Client: Which surface of the target does this binder cover?

Consultant: The target is a PAS sensor domain-containing protein from Gammaproteobacteria. The 72-residue helical minibinder covers its N-terminal loop and helix and the neighbouring sheet, a largely nonpolar surface with charged edges. Everything I say about binding, structures and outcomes alike, is computed rather than measured.

Client: Here is the target: MRNEQTTVIRPDLLQALIDHAEHGITIAEREGNDTILLYVNHAFEQLTGYSSDECLYQDCRFLQNGERQAALTDIRRAIETDQPIRVVLRNYRKDGSLFWNDLTITPYFDEEEGITYYIGVQKDVTALVNLQQELAAAQARIKELEQG

And the starting binder: MPSYDDIFMPSFDDVIDKLKDKLAEAPPDSPSARIYRYLVELAEELREHSDDPNYGPIAQFILTLIQIIFLD

This is the structural model for those sequences.
């Protein structure tokens, strides 16, 4: 018997919007100290260079290439306390290249299953970060020339 | 208070207004226009369920995802 709580919410339309979204989208579940990927969309595969087969059922920390960042502590604490978080951090594609990930993680508690899912949205802000660094370098050069 | 919570606890009216602005900016009959039109309709329906204790929390969660994915 179908539940009528989602008559306006079309699961197949929402799924298509997620699959075709411009930004990476992941769904994960916590297993002990790990956050295990259950779903990644096409934009995530394109952004990271990893196929879904390569990343599903693995801890999502594989994008960090072993690098320690302060953001990782914040992410872990948010997941452990079921709080949403938004951070910008360095990630590494399969080919080893760096990208800046404007990452949002939002917890969703499924009352029927008693499970909390973690929805990740990954936005590639590498171009923005590069422009900000170029501006800072130009401003520092102007200040140096004014003093020298 | 504009803050971190504006991203994770958006108001239905604010999101609907932003979606309507996006729809108005999109070329007519474009894929973007069709997406934002659907999102406006969805957000308006979620607002109708926002005070229902059985559906309000999921309506708020979906609204938050719309904000993050399409408007942020």
């Amino acid at each position: 018997m179908r539940n009528e709580q989602t008559t306006v919410i079309r699961p197949d339309l929402l799924q298509a919007l997620i699959d075709h979204a411009e930004h990476g989208i992941t769904i994960a579940e916590r297993e002990g100290n790990d956050t295990i990927l259950l779903y990644v969309n096409h934009a995530f595969e394109q952004l990271t260079g990893y196929s879904s087969d390569e990343c599903l059922y693995q801890d999502c920390r594989f994008l960090q290439n072993g690098e320690r960042q302060a953001a990782l502590t914040d992410i872990r604490r948010a997941i452990e306390t079921d709080q949403p978080i938004r951070v910008v951090l360095r990630n590494y594609r399969k080919d080893g290249s760096l990208f800046w990930n404007d990452l949002t993680i939002t917890p969703y508690f499924d009352e029927e299953e008693g499970i909390t899912y973690y929805i990740g949205v990954q936005k590639d802000v590498t171009a923005l970060v590069n422009l900000q660094q170029e501006l800072a370098a130009a401003q520092a050069r102007i200040k140096e020339l004014e003093q020298g | 208070m504009p803050s971190y919570d504006d991203i994770f606890m958006p108001s239905f009216d604010d999101v609907i207004d932003k979606l309507k602005d996006k729809l108005a900016e999109a070329p007519p009959d474009s894929p973007s226009a069709r997406i934002y039109r659907y999102l406006v309709e969805l957000a308006e329906e979620l607002r109708e369920h926002s005070d229902d204790p059985n559906y309000g929390p999921i309506a708020q969660f979906i609204l938050t995802l719309i904000q993050i994915i399409f408007l942020d």

Could you check whether E41W+Y55G+D72Q gives the target a stronger partner?

Consultant: No, a weaker one is predicted, with no reliable placement. Binder Y55 originally hydrogen-bonds to the backbone of target Q5, and binder D72 forms salt bridges with target R86 and K123. Losing these may hurt, though no swap is isolated.

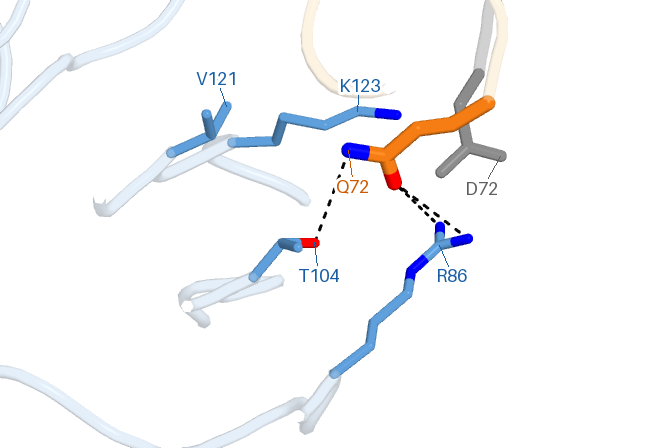
D72Q beside target R86 and K123, with the old side chain gray, the new one orange and target residues blue. Only one of the repeated predictions is pictured each time, with dashes for its possible hydrogen bonds; the text goes by what most predictions agree on, which may be fewer bonds.

Client: Hypothetically, would F8V make binding worse or better?

Consultant: Worse, in the prediction, and the binder's position becomes uncertain. Its F8 ring rests against target P84, I85 and T104, a patch that valine is probably too short to span.

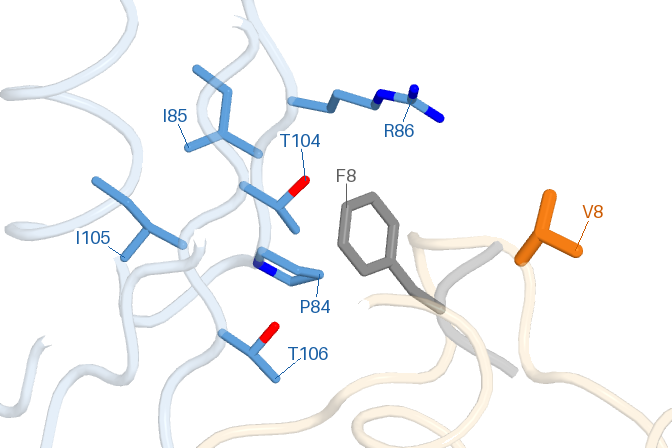
F8V laid onto the earlier pose, near target P84, I85 and T104.

Client: How does L39A+H49A+P57K alter recognition?

Consultant: Predicted recognition improves, making this the running best. Binder K57 gains a salt bridge with target E111, while the alanines settle against target L17 and V8. Binder E41 and E45 also pair with target R10. Smaller side chains may let helix 3 sit closer, but the credit is shared.

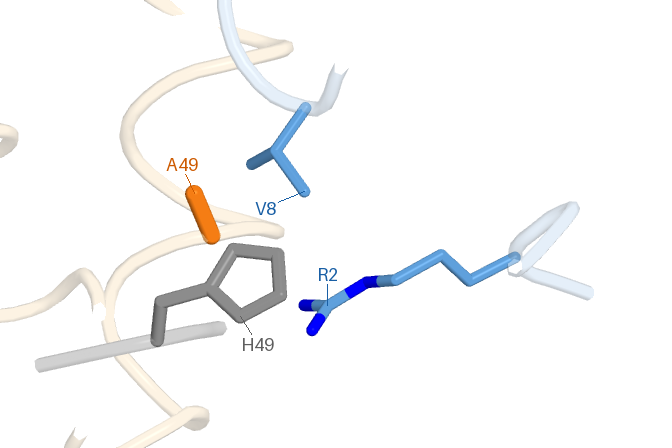
H49A near target R2 and V8.

Client: Does the Y38F+A39I+A49E+L65E variant lose affinity?

Consultant: Yes, a large loss is predicted, with no dependable pose. Binder A49 and L65 previously meet target V8 and I119. Putting charged glutamates against these nonpolar residues is plausibly costly, though the other swaps may contribute.

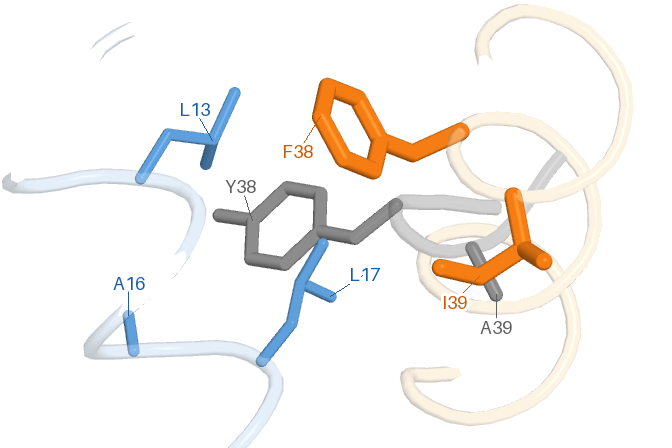
Y38F+A39I beside target L13, A16 and L17.

Client: Does Y4F+I58K+F70Y render the binder less effective?

Consultant: No, it is modelled as more effective, and all three swaps carry forward. Binder Y70 still lies against target L17, and its hydroxyl adds a hydrogen bond to that residue's backbone. This may explain the gain, since binder F4 and K58 keep their predecessors' contacts.

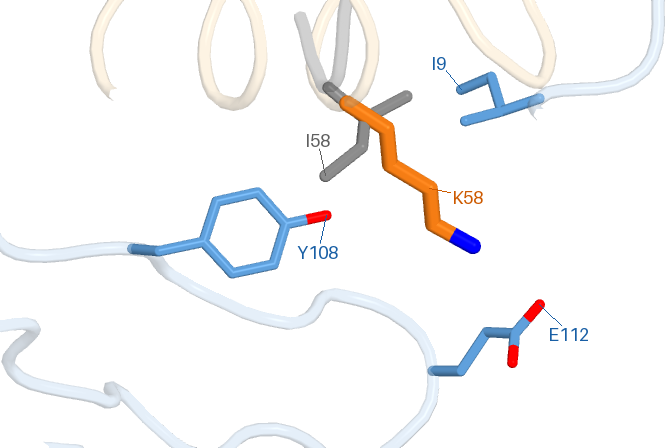
I58K near target I9, Y108 and E112.

Client: Does I68R+I69D+D72W give the target a stronger partner than the running best?

Consultant: No, a far weaker one is expected, lacking any convincing placement. The binder's isoleucines cover target I25, T104 and V121. The variant puts charges there and removes the acid that pairs with target R86 and K123; either change could be damaging.

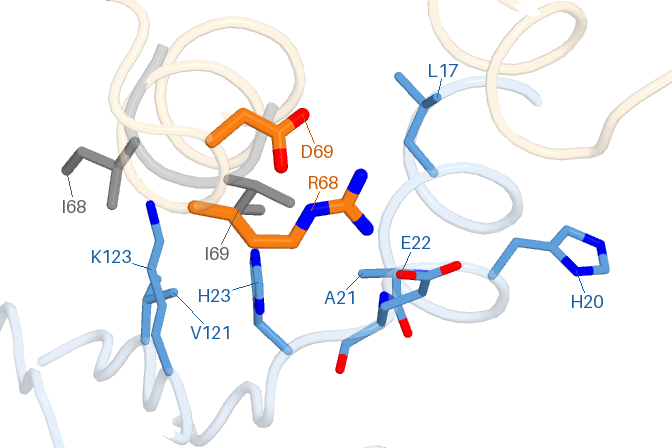
I68R+I69D laid onto the earlier pose, near target H23, V121 and K123.

Client: Would Y38I make binding worse or better?

Consultant: Better, by prediction, so it joins the running best. Tyrosine touches target L13 and A16, whereas isoleucine touches target L13 and L17. A compact, branched side chain seems to fit these leucines better, even though binder L42 loses contact with target L17.

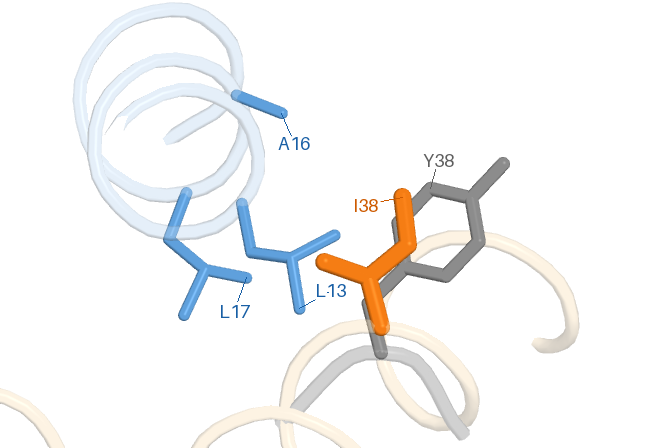
Y38I beside target L13, A16 and L17.

Client: What does N54K do to recognition?

Consultant: Computed recognition is essentially unchanged, so the running best stays. Neither side chain at this binder loop position makes a lasting target contact.

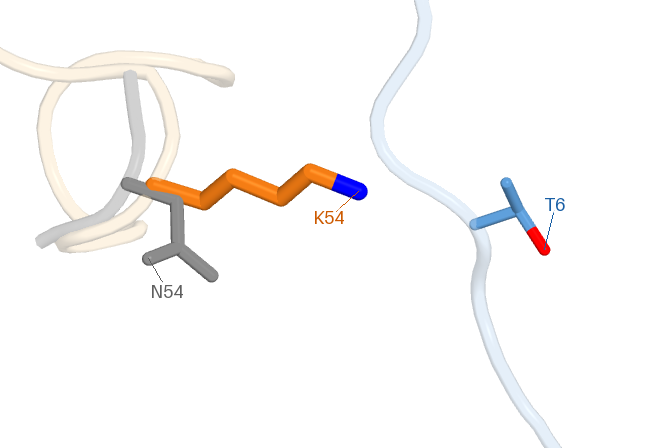
N54K with target T6.

Client: Does F4L+E45D+D52L+A59V cost affinity?

Consultant: No, predicted affinity is roughly preserved, but the swaps are not kept. Binder position 4 lets go of target P84, and the shorter D45 only grazes target R10. Binder L52 gains contact with target V8, perhaps compensating.

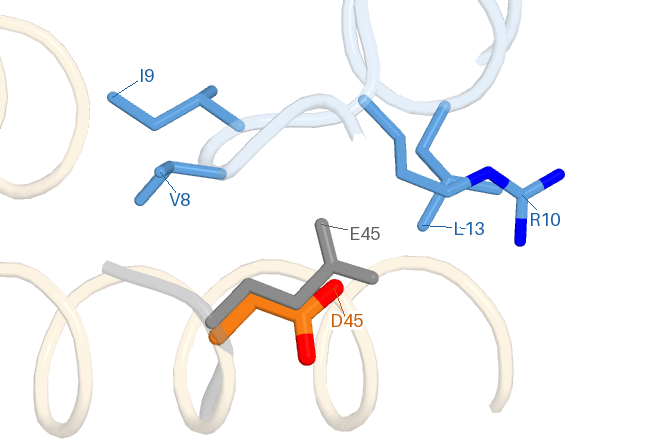
E45D near target V8, R10 and L13.

Client: Is the binder less effective with I7E+L65W+Y70N?

Consultant: Yes, far less in the prediction, which finds no trustworthy pose. Tryptophan may be too bulky where binder L65 meets target I119, and asparagine probably cannot match tyrosine's reach to target L17 and A21.

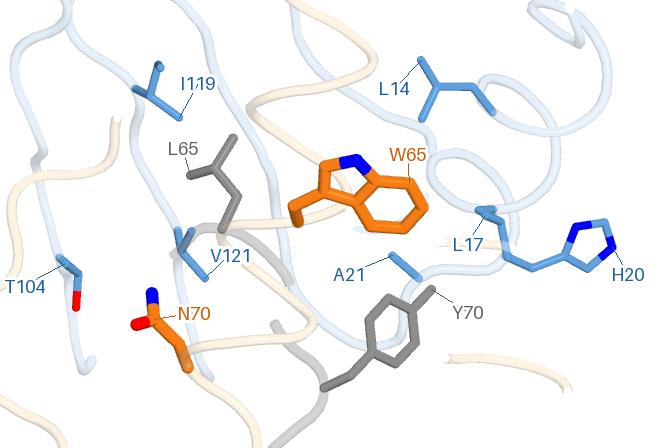
L65W+Y70N among target L17, A21, I119 and V121.

Client: Could you check whether E41Y+L42V+A59I+F61T makes a stronger partner?

Consultant: No, an equivalent one is predicted, and the running best stands. Salt bridges to target R10 and E111 disappear, and binder position 61 keeps target Y108 but loses target T106 and I119. The contacts don't explain why this costs so little.

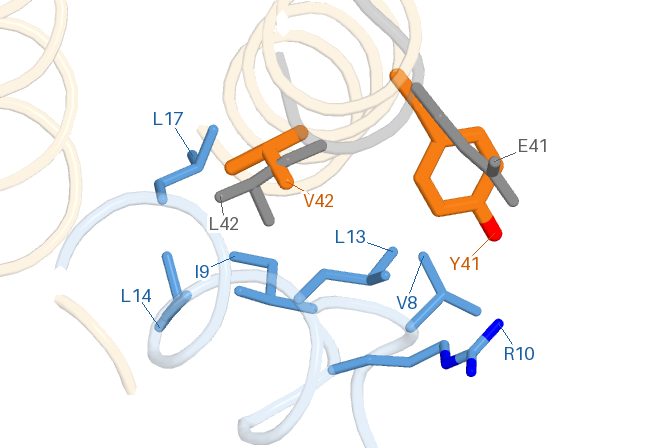
E41Y+L42V near target R10, L13, L14 and L17.

Client: Hypothetically, is binding worse or better with F8M+I35M+E45M+F61R?

Consultant: Far worse, as modelled. Binder position 8 leaves target P84 and T104 for target Y108, and binder E41 loses target R10, suggesting a shifted pose. Binder R61 gains salt bridges with target D110 and E112, so new charge pairs need not mean a better design.

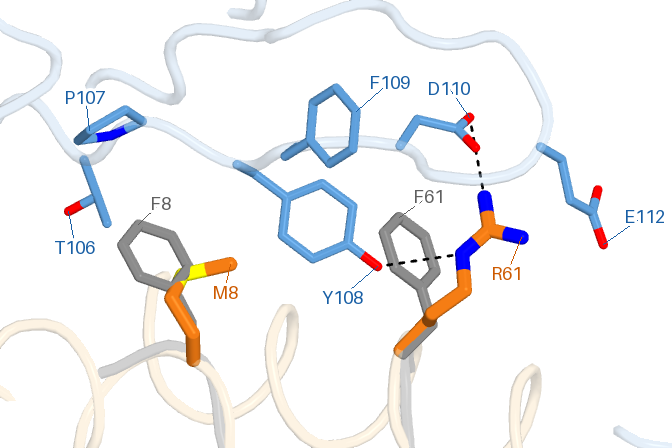
F8M+F61R near target Y108, D110 and E112, with the old binder laid onto the new pose.

Client: How does F8Y+K57N+I66F change recognition?

Consultant: Predicted recognition worsens greatly. Binder Y8 keeps target P84 but loses target T104, and neutral N57 cannot form the salt bridge to target E111. Binder F66 adds contact with target L14, yet its bulk may explain why binder Y70 stops nestling against target L17.

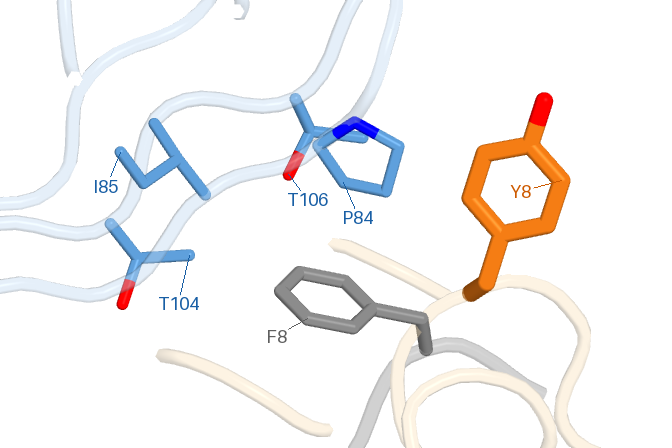
F8Y beside target P84, I85 and T104.

Client: Does the K58L variant lose affinity?

Consultant: No, it gains predicted affinity and becomes the running best. By now binder K58 contacts only target I9, while leucine also engages target Y108. An uncharged side chain probably suits this spot, so the earlier gain may have come despite I58K.

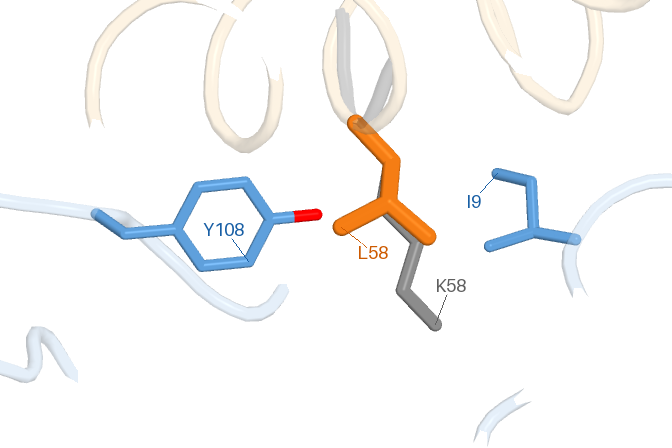
K58L beside target I9 and Y108.

Client: Does N54K+G56A+F61A+I69T make the binder less effective?

Consultant: No, it is computed to be more effective, and all four swaps are kept. Binder A61 retains only target Y108, and binder T69 merely brushes target I25 and V121. Meanwhile, binder L65 moves from target I119 to I25, and binder Y70 adds a hydrogen bond to the backbone of target A21. Smaller side chains may let helix 4 resettle, and alanine in place of glycine may steady it.

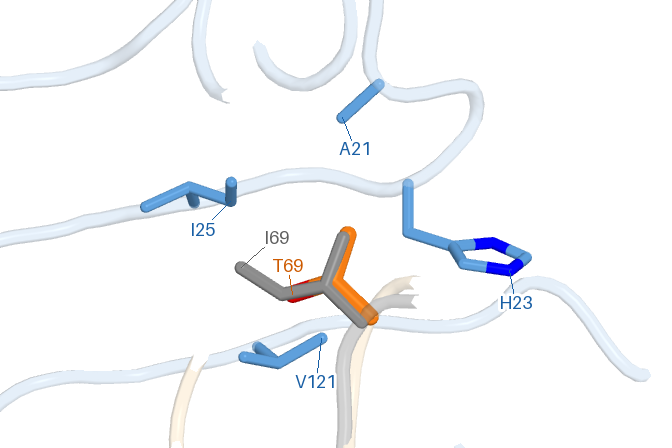
I69T among target A21, H23, I25 and V121.

Client: Does E41L+L58F+L65E give the target a stronger partner?

Consultant: No, a far weaker one is predicted. Binder L41 cannot pair with target R10, and binder Y70 loses its bond to target A21. Binder E65 hydrogen-bonds to target T106, which probably fails to repay burying a charge against target I119. Binder F58 keeps leucine's contacts.

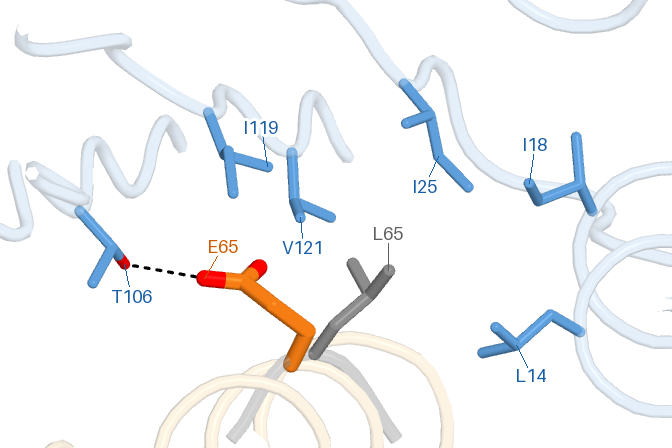
L65E among target I25, T106 and I119.

Client: Which design is best overall?

Consultant: The one carrying Y4F+Y38I+L39A+H49A+N54K+G56A+P57K+I58L+F61A+I69T+F70Y, predicted to bind far better than the start, with a confidently modelled interface.

Its sequence is: MPSFDDIFMPSFDDVIDKLKDKLAEAPPDSPSARIYRIAVELAEELREASDDPKYAKLAQAILTLIQITYLD

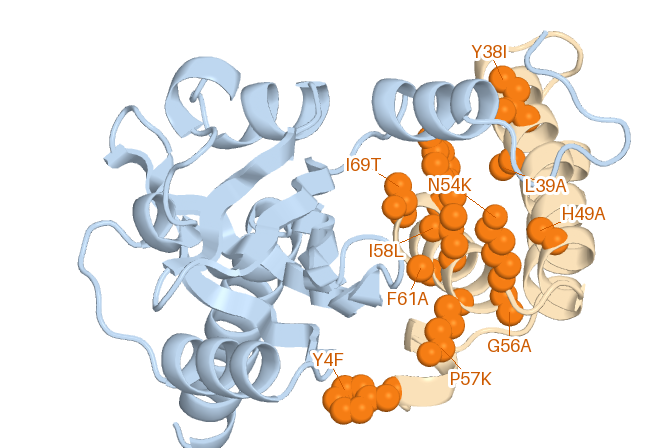
The final complex, with the target pale blue, the binder pale orange and side chains that differ from the start as orange spheres.

Client: What does this target want from a binder?

Consultant: The predictions favor aliphatic side chains at binder positions 35, 38, 42, 46, 62 and 66, covering target I9, L13, L14 and L17. Single swaps give the clearest support to binder I38 on those leucines, binder L58 against target I9 and Y108, and binder F8 against target P84 and T104.

From grouped swaps, less certainly, they favor small residues at binder positions 39, 49 and 61, nonpolar L65 and I68 on the target's sheet, and binder Y70 bonding to the target's backbone. Charges fit at the edges: binder E41 and E45 with target R10, binder K57 with target E111, and binder D72 with target R86 and K123.

They argue against shrinking binder F8 to valine, and suggest avoiding tryptophan at binder position 65 and charges at 61, 65, 68 or 69.